# Mutational analysis of a nanobody against a HIT domain-containing protein

The target is a HIT domain-containing protein from Pseudomonadota.

Target sequence: MASINGFNLHERLAADTLSLGRSRLCELRLMNDSTWPWVILVPMRAGIGEIYQLDEADQQRLLWESSELSRGMMVLFAGDKMNVAALGNMVPQLHLHHIVRFEGDPAWPAPVWGKQAPVAYDDAGLARVREQLAPVVAKLQS

Starting nanobody, numbered sequentially along the chain: EVQLVESGGGVVQPGGSLRLSCVASRINLSRYLIAWYRQTPGNQRDWLATITPQSDEKYADSVKGRFTVSRDNAKNTVYLQMNSLRPEDTALYYCRDFPPVYWGQGTLVTVSS

This is the structural model for those sequences.
Amino acid sequence: MASINGFNLHERLAADTLSLGRSRLCELRLMNDSTWPWVILVPMRAGIGEIYQLDEADQQRLLWESSELSRGMMVLFAGDKMNVAALGNMVPQLHLHHIVRFEGDPAWPAPVWGKQAPVAYDDAGLARVREQLAPVVAKLQS
Amino acid sequence: EVQLVESGGGVVQPGGSLRLSCVASRINLSRYLIAWYRQTPGNQRDWLATITPQSDEKYADSVKGRFTVSRDNAKNTVYLQMNSLRPEDTALYYCRDFPPVYWGQGTLVTVSS
Repeated sequence: MASINGFNLHERLAADTLSLGRSRLCELRLMNDSTWPWVILVPMRAGIGEIYQLDEADQQRLLWESSELSRGMMVLFAGDKMNVAALGNMVPQLHLHHIVRFEGDPAWPAPVWGKQAPVAYDDAGLARVREQLAPVVAKLQS
Repeated sequence: EVQLVESGGGVVQPGGSLRLSCVASRINLSRYLIAWYRQTPGNQRDWLATITPQSDEKYADSVKGRFTVSRDNAKNTVYLQMNSLRPEDTALYYCRDFPPVYWGQGTLVTVSS
């Protein structure tokens, strides 16, 4: 994907995720772990590792995109809770996780990290989840 | 269209057993987390049991020791074995893959004398 003002997606994010396209501010990435509906927003701004490093307009836009993504995902997947986190110790590029949680998921009530190896989507499951998410992604482009 | 269809419900006396089945078309259940829920009239659906692609099992306290979830990958089927049934287990039972979008009709279990 072509660079936008020097922005390039971190190679580890690219390797661990599947593209869902772009919003006005972000690359949208599906975590390749079918255990949870898990979408990552990556603001397309070079040199940004923390939310406070974005200018105020971009911070406001990120919050709106995160909130609308969360709303859409909770409805689509009938979640019990949305987990939202930015965890940058291994991948310093700013990326904001959105994970639909449900009672009885394998990690409940703990965070999802470190519980099990990821289970990759197969072609059918990936096509299904991309189709489900498409209207939400489209809304974020406005 | 992917569908999960529950079956195996019926009427059973207290202390009896039933095995419920959850059969999928067009999606490979061995690749996804499958969860069982139940619902009584006027109440939210309660989570009962989960089986992961790795065959790890998790149970709600209310059914632990009485219910067992299992999988037969060759038949693309997940089972809920329900033993030592009680009248309070009377409910409509559902299976779901995660992430689910729709609830099916479920299978009715009635535990009564």

All structures and binding changes are computed predictions, not laboratory measurements.

## 1. Leu33→Val/Glu57→Thr/Phe98→Leu

Binder Leu33 (CDR1) and Phe98 (CDR3) rest against target Phe102, with Leu33 also meeting target Pro106; Glu57 (CDR2) has no stable contact. Should these mutations be adopted, the target is predicted to be held about equally tightly. Val33 exchanges target Phe102 for Thr35, while Leu98 adds target Asp105, so gains may offset losses. The starting design is kept.

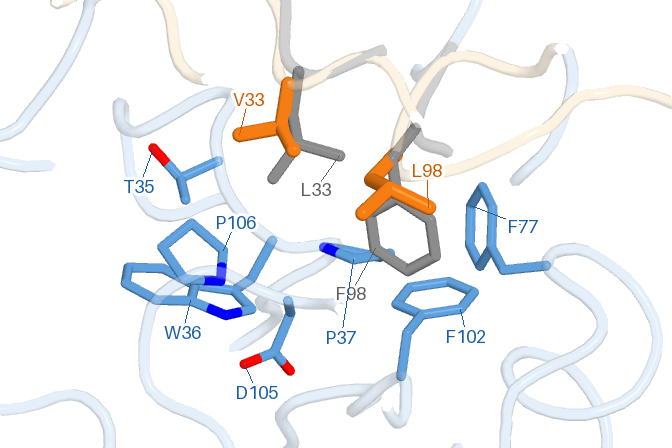
Phe98→Leu and Leu33→Val (old side chains gray, new orange) beside target Thr35, Phe102 and Pro106 (blue). In every panel, a dashed line is a polar contact in that particular model; the description keeps to bonds found in a majority of the models.

## 2. Phe98→Leu

This candidate isolates the mutation of Phe98, which lies against target Phe102. The variant shows poorer predicted binding and is discarded. Leucine keeps the contact but probably covers the aromatic ring less well.

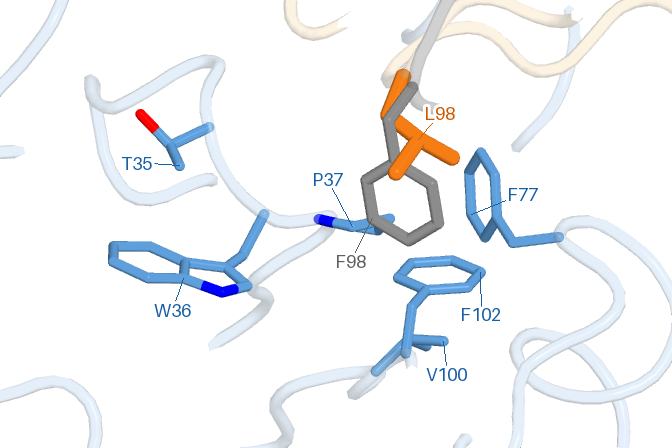
Phe98→Leu beside target Pro37, Phe77 and Phe102.

## 3. Arg31→Gly/Phe98→Leu/Val101→Gly

Arg31 (CDR1) hydrogen-bonds to the backbone of target Ala120, Phe98 meets target Phe102, and Val101 (CDR3) grazes target Leu76 and Gln132. Relative to the best design so far, predicted binding is far worse. Both glycines only brush the target, and binder Thr52 loses target Pro106. Added loop flexibility may compound the cost of Leu98.

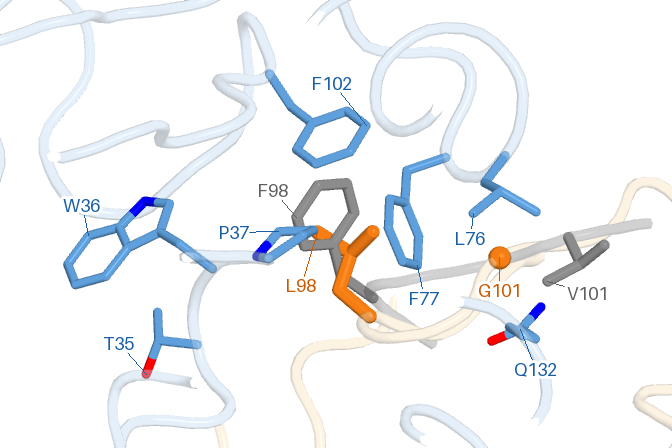
Phe98→Leu and Val101→Gly with target Leu76, Phe102 and Gln132.

## 4. Arg31→Thr/Tyr32→Arg/Lys58→Ile

All three original residues form hydrogen bonds: Arg31 to target Ala120, Tyr32 (CDR1) to target Asp122 and Gly125, and Lys58 (CDR2) to the target backbone at Asp105 and Trp108. The mutated binder ends up binding far worse in the prediction. No reliable pose emerges, so contacts cannot explain the loss, although an isoleucine side chain cannot replace lysine's hydrogen bonds.

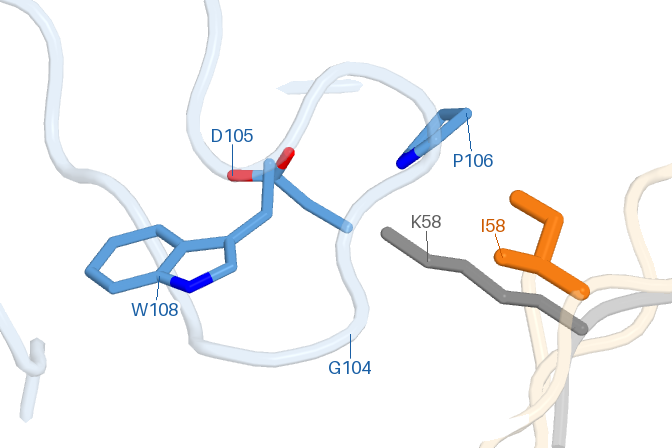
Lys58→Ile with target Gly104, Asp105, Pro106 and Trp108.

## 5. Ser55→Gly/Phe98→Leu/Pro100→Leu

Ser55 (CDR2) has no persistent contact, Phe98 meets target Phe102, and Pro100 (CDR3) skims target Phe77 and Arg128. With these mutations, the binder is predicted to grip the target better, and all three are carried forward.

Leu100 lies against target Gly125 and Arg128, and its backbone hydrogen-bonds to target Arg128 and Gln132. Replacing proline frees a backbone amide and relaxes the loop. This is the likeliest source of the gain, since Gly55 has no steady contact and Leu98 alone is unfavorable, but the mutation is not tested separately.

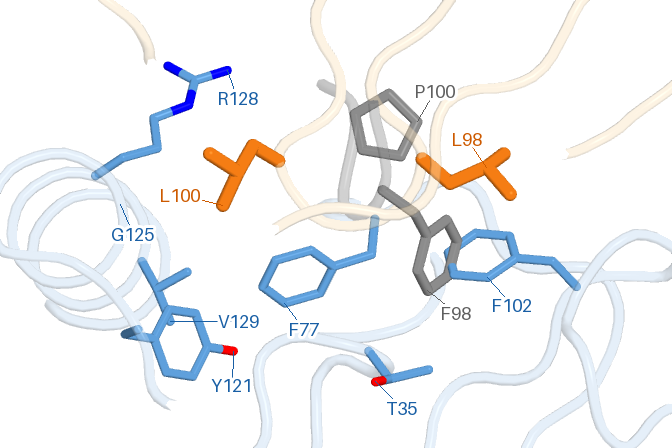
Pro100→Leu and Phe98→Leu with target Phe102, Gly125 and Arg128.

## 6. Val101→Asn

Val101 now rests on target Phe77, with its backbone bonded to target Arg128. When introduced into this binder, Val101→Asn improves predicted binding, giving a new best design so far.

Asn101 retains target Phe77 and hydrogen-bonds to the backbone of target Leu76. Elsewhere in CDR3, Arg96 gains a bond to the backbone of target Ala78, while Leu100 releases target Gly125 and Arg128. A short amide apparently suits this exposed backbone, to which valine's side chain cannot bond.

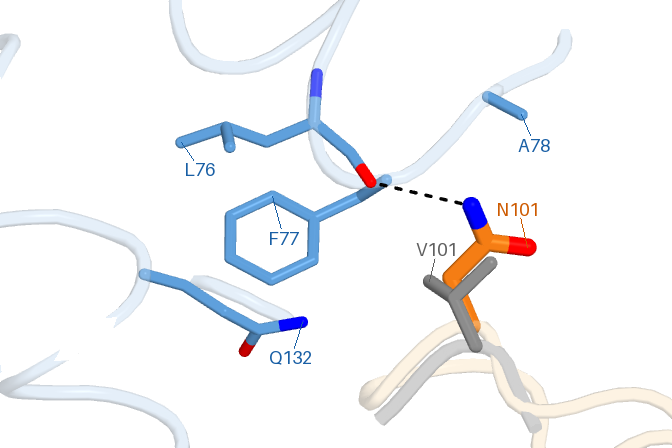
Val101→Asn beside target Leu76, Phe77 and Ala78.

## 7. Tyr32→Thr/Thr52→Asn/Tyr102→Ile

Tyr32 contacts target Ser34, Tyr121 and Asp122, Thr52 (CDR2) meets target Pro106, and binder Tyr102 (CDR3) grazes target Arg128. Should these mutations be adopted, the target is expected to be held about as tightly as before, and they are not retained. Thr32 disengages, but Asn52 bonds to target Gln116, and Ile102 and Leu100 settle against target Arg128, plausibly compensating.

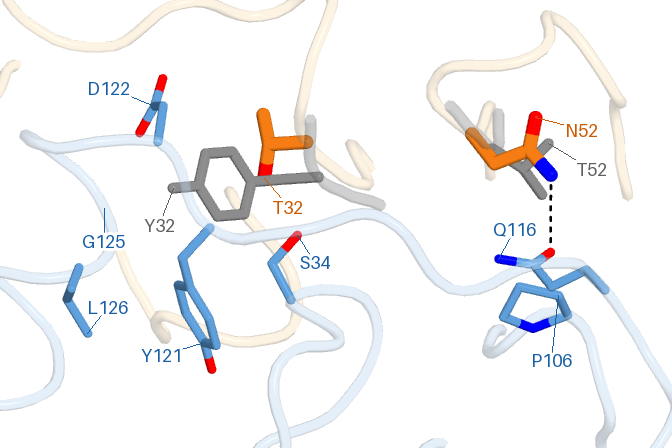
Tyr32→Thr and Thr52→Asn with target Pro106, Gln116, Tyr121 and Asp122.

## 8. Asn28→Asp

Asn28 (CDR1) touches target Asp122 and bonds to it through its own backbone. The variant shows essentially unchanged predicted binding and is set aside. Both contacts survive despite the like charges, perhaps because the bond does not depend on the binder's side chain.

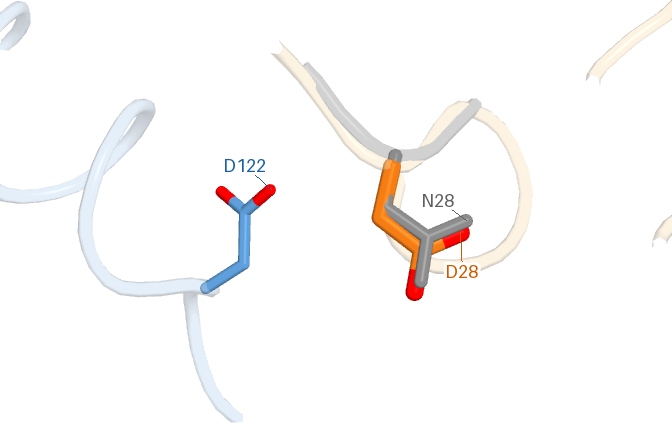
Asn28→Asp beside target Asp122.

## 9. Leu29→Ile/Tyr32→Phe/Ile34→Met

Of these CDR1 residues, only Tyr32 steadily engages the target, touching its Ser34 and Tyr121 and hydrogen-bonding to its Asp122. Against the best design so far, this candidate is predicted to bind better, and all three mutations are kept.

Phe32 gives up target Asp122 and lies against target Ser34, Tyr121 and Gly125. The backbone of binder Arg26 gains a bond to target Arg128, and Leu100 reaches target Val129. The ring may seat better without its hydroxyl, although Ile29 and Met34, still without steady contacts, could contribute by reshaping the loop.

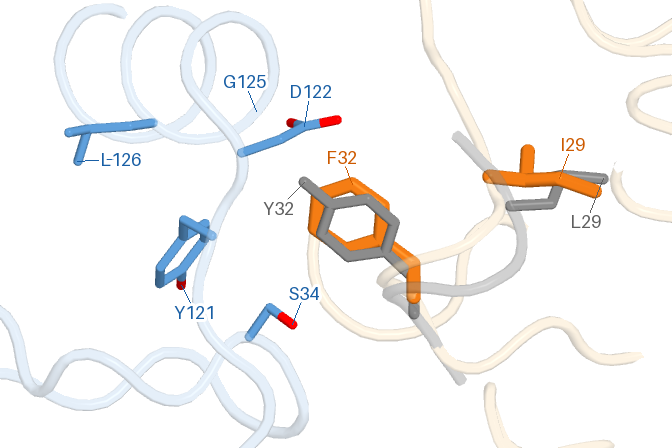
Tyr32→Phe and Leu29→Ile with target Ser34, Tyr121, Asp122 and Gly125.

## 10. Arg31→Pro/Leu33→Ile/Leu98→Met

Arg31 engages target Ser34, Val119, Ala120 and Asp122; Leu33 meets target Thr35, Asp105 and Pro106; and Leu98 touches target Phe102. The mutated binder ends up with about the same predicted binding and is not adopted. Ile33 and Met98 preserve their predecessors' packing. Pro31 keeps only the backbone bond to target Ser34, suggesting that the arginine side chain is dispensable in this combination.

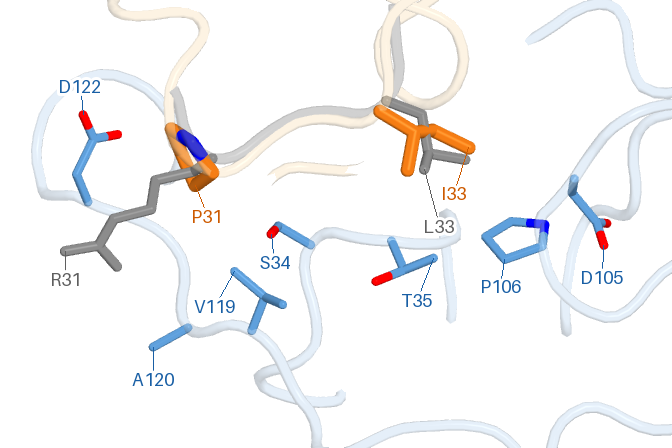
Arg31→Pro and Leu33→Ile with target Ser34, Thr35, Pro106 and Val119.

## 11. Phe32→Tyr/Asn101→Gln/Tyr102→Lys

Phe32 contacts target Ser34, Tyr121 and Gly125, Asn101 bonds to target Leu76, and Tyr102 brushes target Arg128 and Gln132. With these mutations, the binder's predicted grip is far worse.

Tyr32 recovers its bond to target Asp122, but the bonds to the target backbone at Leu76 and Ala78 disappear. Glutamine may be too long for the site, and Lys102 brings a positive charge against target Arg128, so the loss could have several causes.

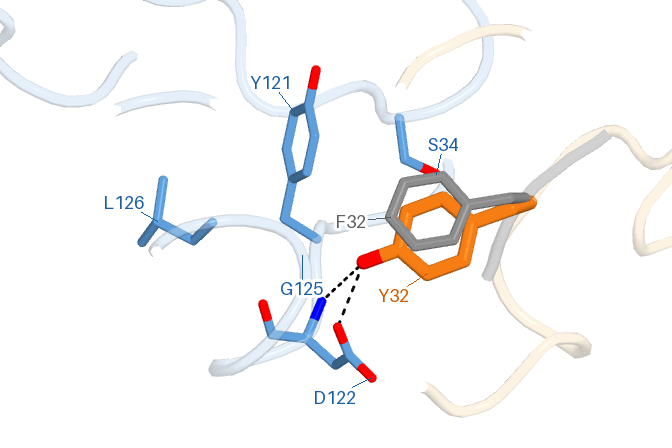
Phe32→Tyr beside target Ser34, Tyr121 and Asp122.

## 12. Arg31→Val/Arg96→Tyr/Asn101→Tyr

Arg31 bonds to target Ser34 and Ala120, and Asn101 to target Leu76. Arg96 bonds to the target backbone at Phe77 and Ala78 and leans on target Phe102. Introduced together, the mutations severely impair predicted binding. The binder cannot be placed reliably, so crowding by the two tyrosines remains a conjecture.

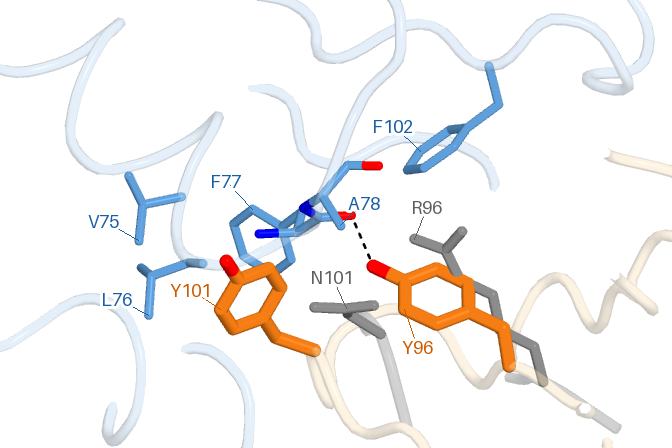
Asn101→Tyr and Arg96→Tyr with target Leu76, Phe77, Ala78 and Phe102.

## 13. Asn101→Tyr

Here only Asn101 changes, the residue that bonds to target Leu76 and rests on target Phe77. Should tyrosine be adopted, the target is predicted to be held far more weakly. Tyr101 contacts target Phe77 and Ala78 but lacks the hydrogen bond, and binder Arg96 loses target Ala78 and Phe102. The bulky ring probably displaces its neighbor, which could also account for much of the loss in candidate 12.

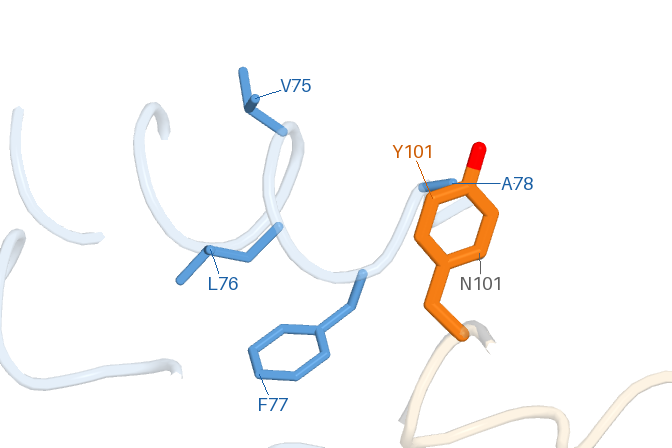
Asn101→Tyr beside target Leu76, Phe77 and Ala78.

## 14. Pro99→Val/Leu100→Asp/Tyr102→Leu

In CDR3, Pro99 sits against target Thr35 and Pro37, Leu100 engages target Val129 and Gln132, and Tyr102 skims target Arg128 and Gln132. The variant shows much poorer predicted binding.

Val99 shifts to target Trp36 and Pro37, and Leu102 has no stable contact. Asp100 forms a salt bridge with target Arg128, which loses its contacts with binder Val2 and Arg26. The charge pair apparently fails to repay the lost interactions, though no single mutation can be blamed.

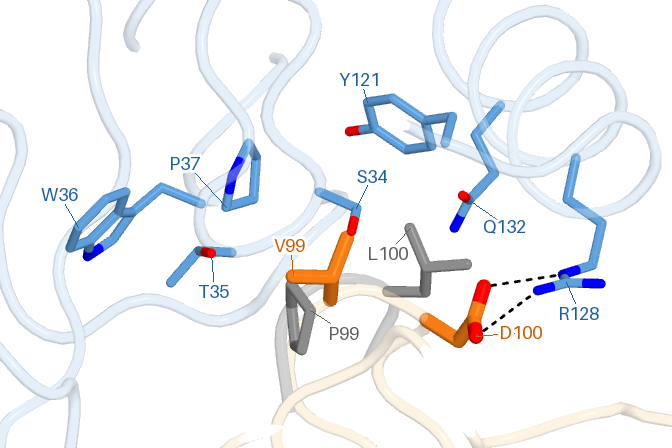
Pro99→Val and Leu100→Asp with target Thr35, Trp36, Pro37 and Arg128.

## 15. Leu98→Glu/Pro99→Val/Asn101→Val

Leu98 meets target Phe102, Pro99 meets target Thr35 and Pro37, and Asn101 engages target Leu76 and Phe77. Compared with the best design so far, predicted binding is far worse. There is no dependable pose to interpret, but Val101 reverses an earlier gain, and glutamate is probably a poor partner for the target's aromatic ring.

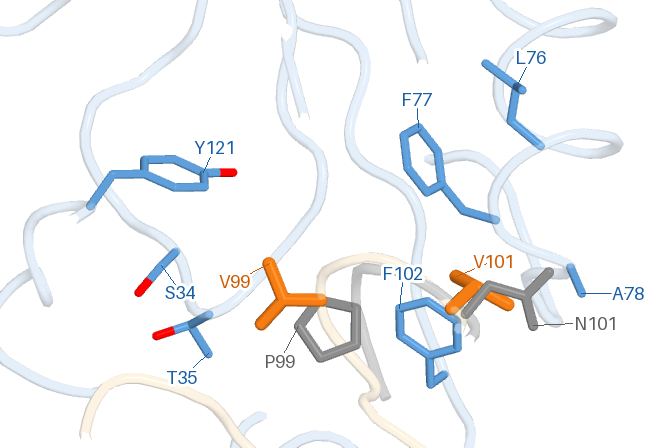
Pro99→Val and Asn101→Val, laid onto the earlier design's pose, with target Thr35, Leu76 and Phe77.

## The resulting design and the target's preferences

Candidate 9 is the best overall and is predicted to bind far better than the starting nanobody, with a confidently modelled interface. It carries Leu29→Ile/Tyr32→Phe/Ile34→Met/Ser55→Gly/Phe98→Leu/Pro100→Leu/Val101→Asn.

Final sequence: EVQLVESGGGVVQPGGSLRLSCVASRINISRFLMAWYRQTPGNQRDWLATITPQGDEKYADSVKGRFTVSRDNAKNTVYLQMNSLRPEDTALYYCRDLPLNYWGQGTLVTVSS

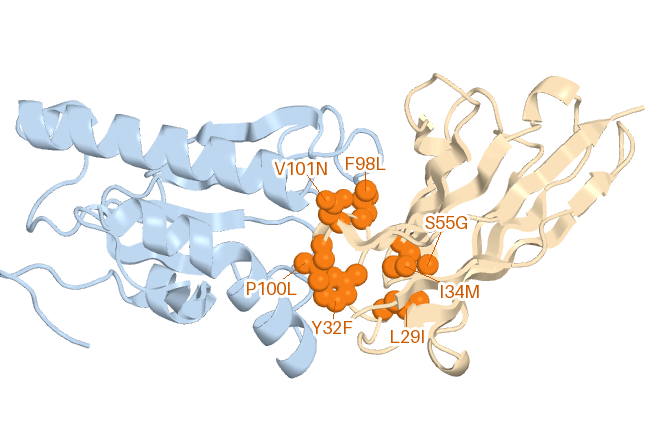
The final complex, with the target pale blue, the binder pale orange and side chains that differ from the start as orange spheres.

The predictions favor polar side chains that reach exposed target backbone. The clearest case is binder Asn101, bonded to target Leu76, which outperforms both valine and tyrosine in single mutations. Arg96 similarly engages target Phe77 and Ala78, and Lys58 engages target Glu103, Asp105 and Trp108, although neither is tested alone.

Around these bonds, the predictions favor nonpolar packing: Phe32 against target Tyr121, leucine or isoleucine at binder position 33 against target Pro106, Pro99 against target Pro37, and Leu100 against target Val129. Binder position 98 suits a hydrophobic partner for target Phe102, though leucine in isolation fares worse than phenylalanine. Binder position 28 accepts aspartate, and position 31 accepts proline in one combination; both keep their backbone hydrogen bonds.

The predictions most clearly disfavor a bulky ring at binder position 101. On the weaker evidence of combined mutations, they also disfavor glycine or glutamine there, acidic residues at positions 98 and 100, positive charge at positions 32 and 102, and replacement of Lys58, Arg96 or Pro99.